# Designing a nanobody against a bacterial YlxP-like protein

The target is a YlxP-like protein from bacteria, or possibly one domain of it.

Target sequence: MILAQAIIHLELPEVHTLKGRRSVINSLKDRLKAFNISVLDISGSYAKEADIALAWLAHDARQSAQIRQSVERVLERHFGEYLWDLEFEEL

Starting nanobody: EVQLVESGGGLVQPGRSLTLSCAASGFTGDISSAGWYRQAPGKQRELVAAIRDDGPTYADSVKGRFTISRDNAKNSIYLQMNSLRPEDTALYYCAALLRVVDYTFYWGQGTQVTVSS

The site on the target is rich in acidic residues and spans strand residues H9 to E11, E49 and W84 to E87, neighbouring loops and part of a helix. Numbering is sequential along each chain, not an antibody scheme. Every structure and binding outcome here is computed rather than measured. Each candidate is built on and compared with the reference, the best design so far.

## 1. R52L/T104Y

Problem: Binder R52, in CDR2, lies against target W84 and hydrogen-bonds to its backbone; T104, in CDR3, bonds to target E49. What does R52L/T104Y do?

Solution: Predicted affinity falls sharply. No reliable pose emerges, so lost hydrogen bonds are only a possible cause.

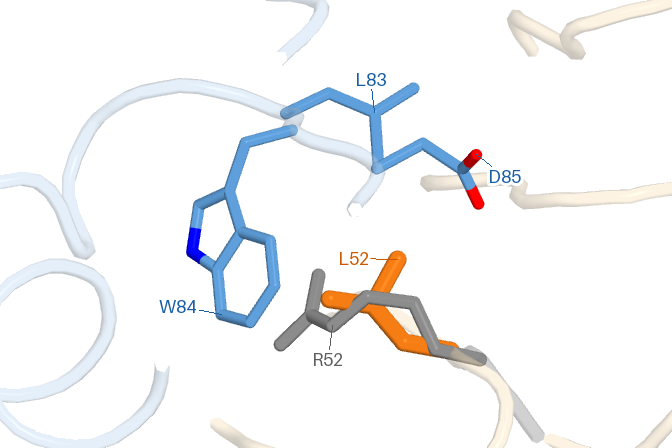
R52L overlaid on the earlier pose, with the old side chain gray, the new orange, and target L83, W84 and D85 blue. The close-ups each come from a single predicted structure, whose polar contacts are dashed; some don't hold up in repeat predictions, and the text doesn't count them.

## 2. F105L

Problem: Binder F105, in CDR3, touches target H9, L10, E11, E49 and L83. How does F105L fare?

Solution: Predicted binding is far weaker, and the pose is uncertain. Leucine probably cannot cover the surface that the ring spans.

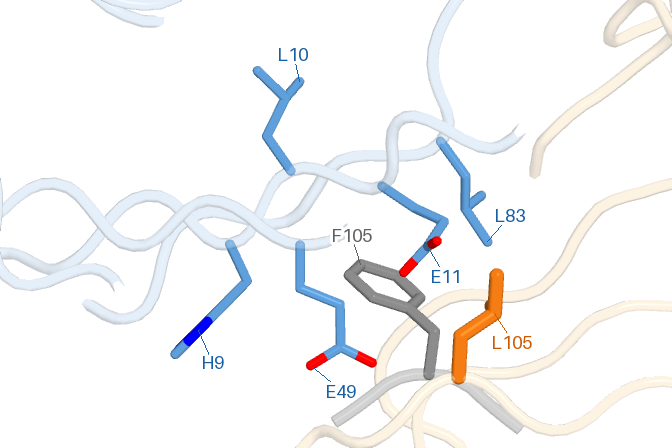
F105L among target H9, L10, E11, E49 and L83.

## 3. L97D/F105W

Problem: Binder L97, in CDR3, rests on target D85 and shares target H9 with F105. What follows from L97D/F105W?

Solution: The candidate ranks much lower, without a dependable pose. Aspartate may repel target D85, or tryptophan may fit poorly.

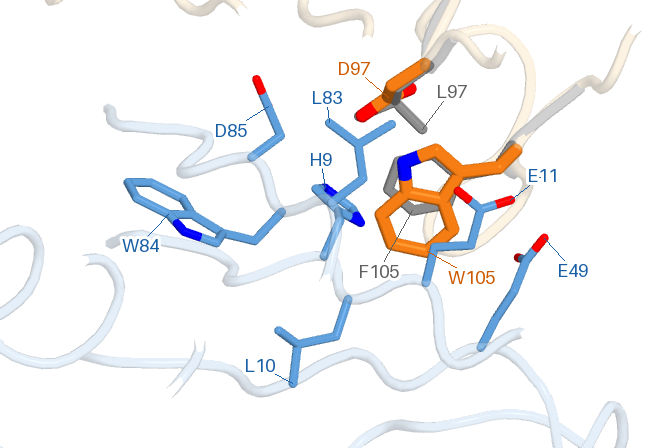
L97D/F105W overlaid on the earlier pose, near target H9, E11 and D85.

## 4. S32R

Problem: Binder S32, in CDR1, hydrogen-bonds to target D85. What does S32R change?

Solution: Predicted affinity rises, making this the reference. Arginine forms a salt bridge with target D85, touches E87 and bonds to the L86 backbone. Its charge and reach apparently outweigh binder Y103's lost contacts.

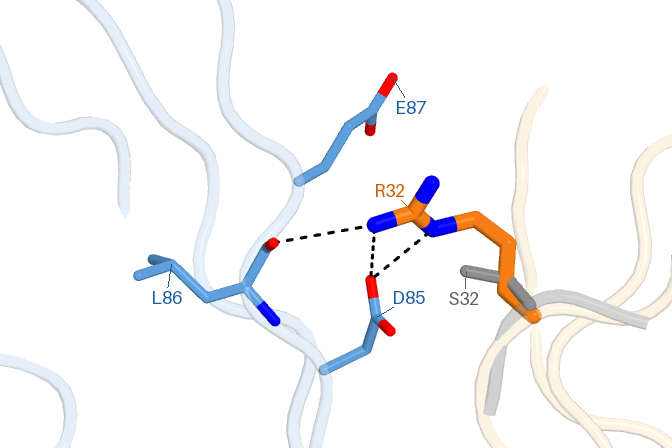
S32R beside target D85, L86 and E87.

## 5. A34I/A96V

Problem: Binder A34 (CDR1) and A96 (CDR3) only graze target L83. What happens with the bulkier A34I/A96V?

Solution: The modelled interaction gets much weaker. Neither residue gains contact, and hydrogen bonds to target L86 and E49 disappear, suggesting that the bulk displaces the binder's loops.

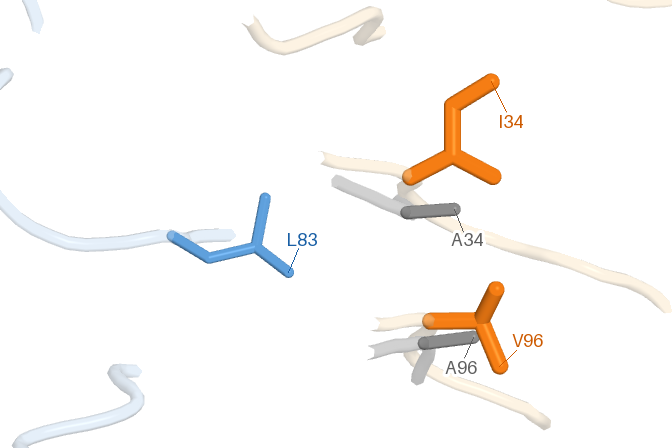
A34I/A96V near target L83.

## 6. R32I/T104R

Problem: Binder R32 pairs with target D85, and T104 bonds to target E49. Where does R32I/T104R rank?

Solution: It ranks lower. Both new residues merely brush those partners, so the relocated positive charge apparently fails to replace the lost salt bridge.

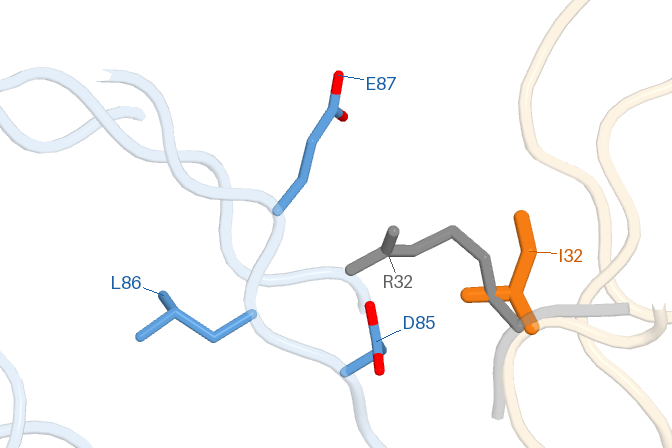
R32I beside target D85, L86 and E87.

## 7. R52S/Y103V

Problem: Binder R52 holds target W84, while Y103, in CDR3, leans on target E87. What does R52S/Y103V do?

Solution: Predicted binding is greatly reduced, with no trustworthy pose. The shorter side chains may not reach their partners.

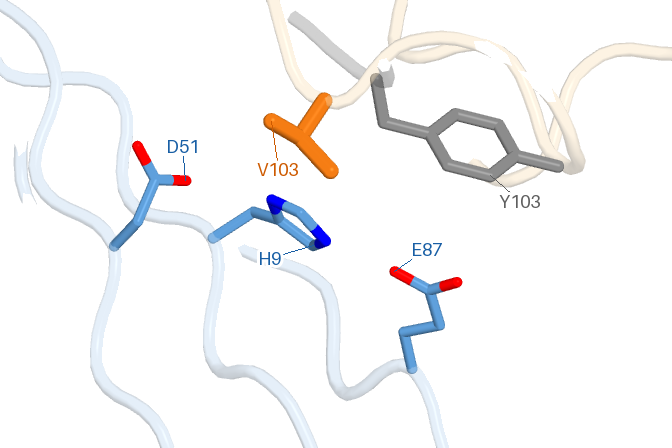
Y103V overlaid on the earlier pose, near target H9, D51 and E87.

## 8. Y103T

Problem: Binder Y103 contacts target E87. What is the effect of Y103T alone?

Solution: Predicted binding is essentially unchanged, and the reference stays. Threonine touches target H9 and binder R99 gains a salt bridge to target E87, perhaps offsetting lost bonds to target L86 and E49.

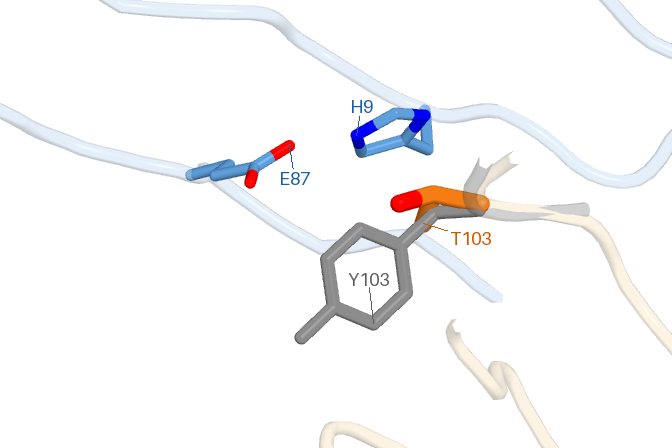
Y103T with target H9 and E87.

## 9. S33A/Y103T

Problem: Binder S33, in CDR1, hydrogen-bonds to target D85 and the W84 backbone; Y103 meets target E87. How does S33A/Y103T compare?

Solution: Predicted affinity falls. Alanine still touches target D85 but loses both bonds, while threonine again meets target H9. Since Y103T alone is neutral, the missing serine hydroxyl is the likely cause.

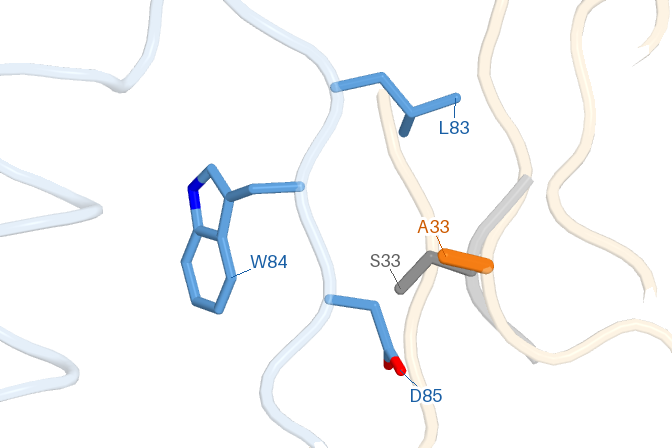
S33A beside target L83, W84 and D85.

## 10. S33R/L97Y

Problem: Binder S33 bonds to target W84 and D85, and L97 touches target H9 and D85. What comes of S33R/L97Y?

Solution: Predicted binding is much weaker. Tyrosine bonds to the target backbone at L10 and E11, and R33 pairs with target D85, but binder R32 loses contacts with target D85 and L86. The adjacent arginines may crowd each other.

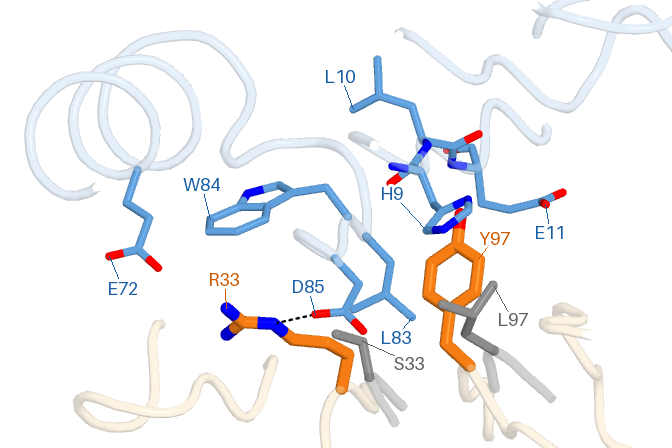
S33R/L97Y near target H9, L10, E11, W84 and D85.

## 11. S33P/F105S

Problem: Binder S33 bonds to target W84 and D85, while F105 covers the patch around target E11 and L83. What does S33P/F105S bring?

Solution: Predicted affinity falls steeply. Serine bonds to target E11 and E49 but covers less surface. Proline touches target L83 and D85 without hydrogen bonds, and binder R32 loses its salt bridge. Either mutation could be responsible.

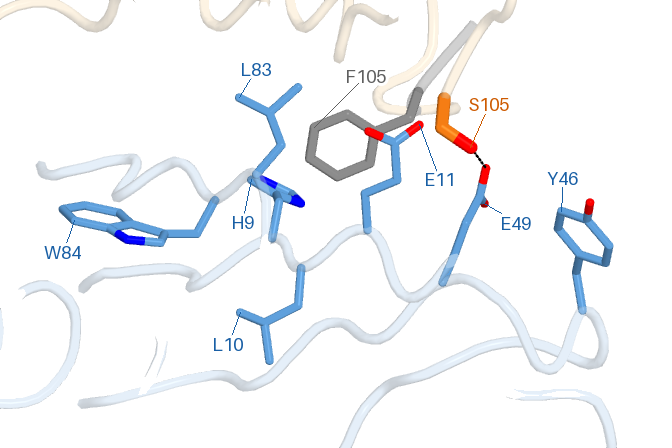
F105S among target H9, E11, E49 and L83.

## 12. G55R/L97Y

Problem: Binder G55, in CDR2, has no lasting target contact; L97 sits against target H9 and D85. How does G55R/L97Y fare?

Solution: Predicted binding is improved, and both mutations enter the reference. Binder R55 forms a salt bridge with target helix residue E76, Y97 hydrogen-bonds to target H9 and E87, and binder R99 pairs with target E87. Better charge matching plausibly helps, though neither mutation is isolated.

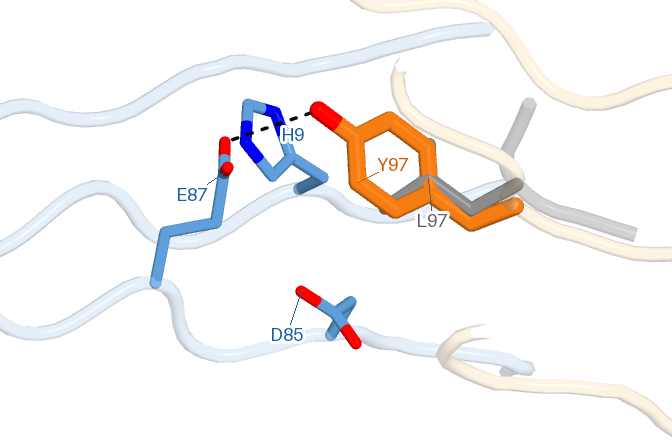
L97Y with target H9, D85 and E87.

## 13. L98I/Y103T

Problem: Binder L98, in CDR3, lacks a stable target contact, and Y103 now touches target I7, H9 and D51. What does L98I/Y103T do?

Solution: The modelled interaction gets stronger, giving a new reference. I98 remains out of contact, while T103 touches target H9 and bonds to E87. Binder Y97 switches its hydrogen bonds to the target backbone at L10 and E11. This rearrangement may explain the gain, but either mutation could drive it.

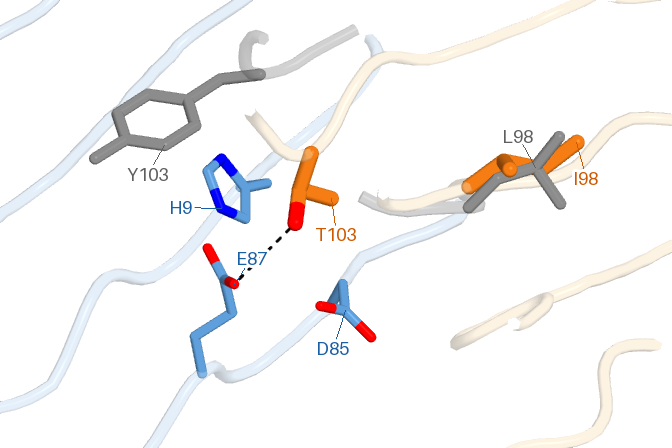
L98I/Y103T near target H9, D85 and E87, with the old binder overlaid on the new pose.

## 14. S33K/R52Q

Problem: Binder S33 and R52 both bond to the target W84 backbone, and to target D85 and Y82 respectively. Where does S33K/R52Q rank?

Solution: It ranks far lower and has no convincing pose. Disrupted backbone hydrogen bonds are a plausible reason.

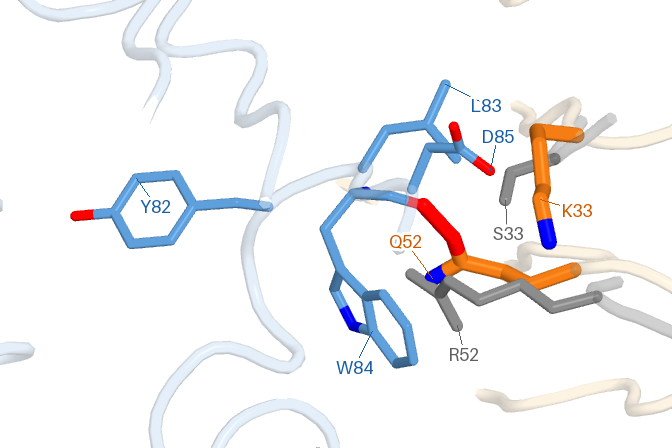
S33K/R52Q beside target Y82, L83, W84 and D85.

## 15. S33A/F105S

Problem: Binder S33 bonds to target W84 and D85, and F105 now rests on target E11 and L83. What follows from S33A/F105S?

Solution: Predicted binding is sharply reduced. Alanine hardly reaches the target, and serine's bond to target E11 probably cannot make up for the lost ring and S33 bonds.

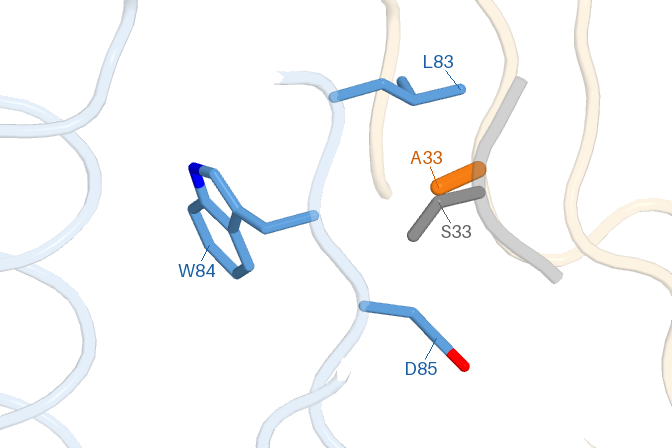
S33A near target L83, W84 and D85.

## 16. R32E/S33K

Problem: Binder R32 and S33 both engage target D85. What happens with R32E/S33K?

Solution: Predicted affinity falls a long way, leaving the pose unresolved. Glutamate may be repelled by target D85 and E87, and lysine may be too long for serine's place.

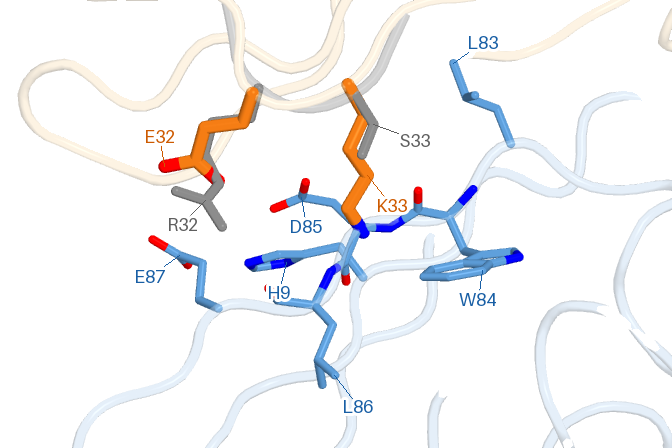
R32E/S33K overlaid on the earlier pose, near target W84, D85 and E87.

## 17. R52Y

Problem: Binder R52 lies on target W84 and bonds to the Y82 and W84 backbone. How does R52Y compare?

Solution: Predicted binding stays about level, so the reference keeps arginine. Tyrosine contacts target E72 and W84 to L86, bonding to R68 and the L86 backbone. These gains seem to balance the lost bonds.

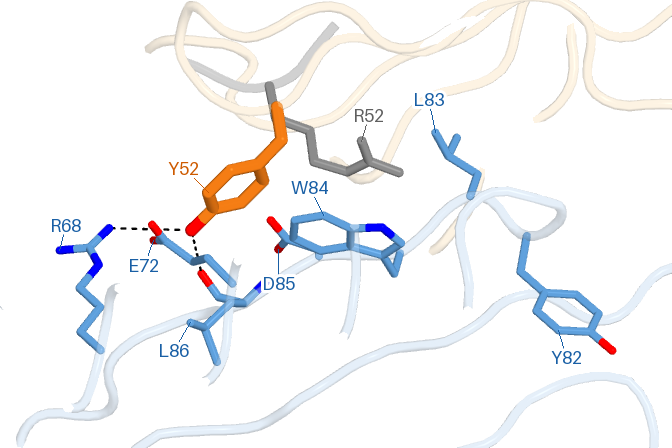
R52Y among target R68, E72, W84 and L86.

## 18. R32Y/R52V

Problem: Binder R32 pairs with target D85, and R52 bonds to target Y82 and W84. What does R32Y/R52V do?

Solution: The modelled interaction gets far weaker. Tyrosine only skims target D85, valine touches target W84 without bonding, and binder Y97 loses its backbone bonds. These polar losses probably add up.

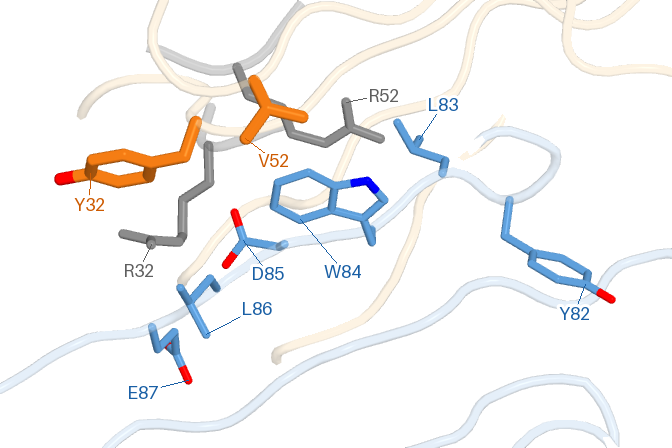
R32Y/R52V beside target Y82, W84, D85 and E87.

## The resulting design

Candidate 13 is the best overall. It carries S32R/G55R/L97Y/L98I/Y103T, and its predicted binding is far stronger than that of the starting nanobody.

Final sequence: EVQLVESGGGLVQPGRSLTLSCAASGFTGDIRSAGWYRQAPGKQRELVAAIRDDRPTYADSVKGRFTISRDNAKNSIYLQMNSLRPEDTALYYCAAYIRVVDTTFYWGQGTQVTVSS

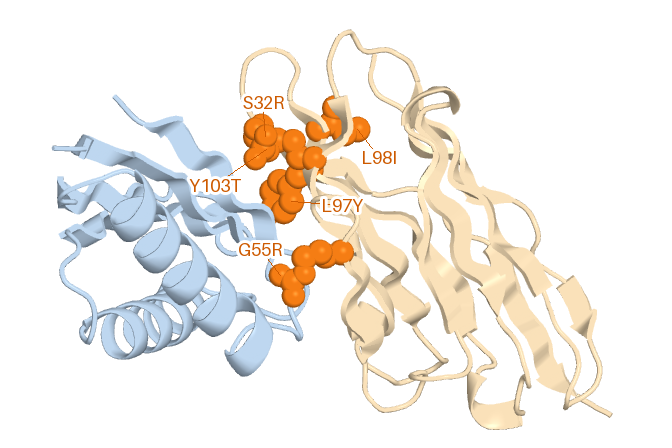
The final complex, with the target pale blue, the binder pale orange and mutated side chains as orange spheres.

## What this target wants

The predictions favor positive side chains that reach the target's acids: binder R32 at target D85, the one gain traced to a single mutation, along with R55 at target E76 and R99 at target E87.

They also favor hydrogen bonds to the target backbone, from a small serine at binder position 33, tyrosine at 97, and a large donor, arginine or tyrosine, at 52. Phenylalanine suits position 105, over target E11 and L83, while threonine suffices at 103. Binder framework residues Y37, L47 and W107 cover the loops around target P13 and L83.

The predictions disfavor shrinking binder F105 or replacing S33. On the weaker evidence of paired mutations, they also disfavor acids at 32 or 97, smaller residues at 52, and extra bulk at 34 and 96.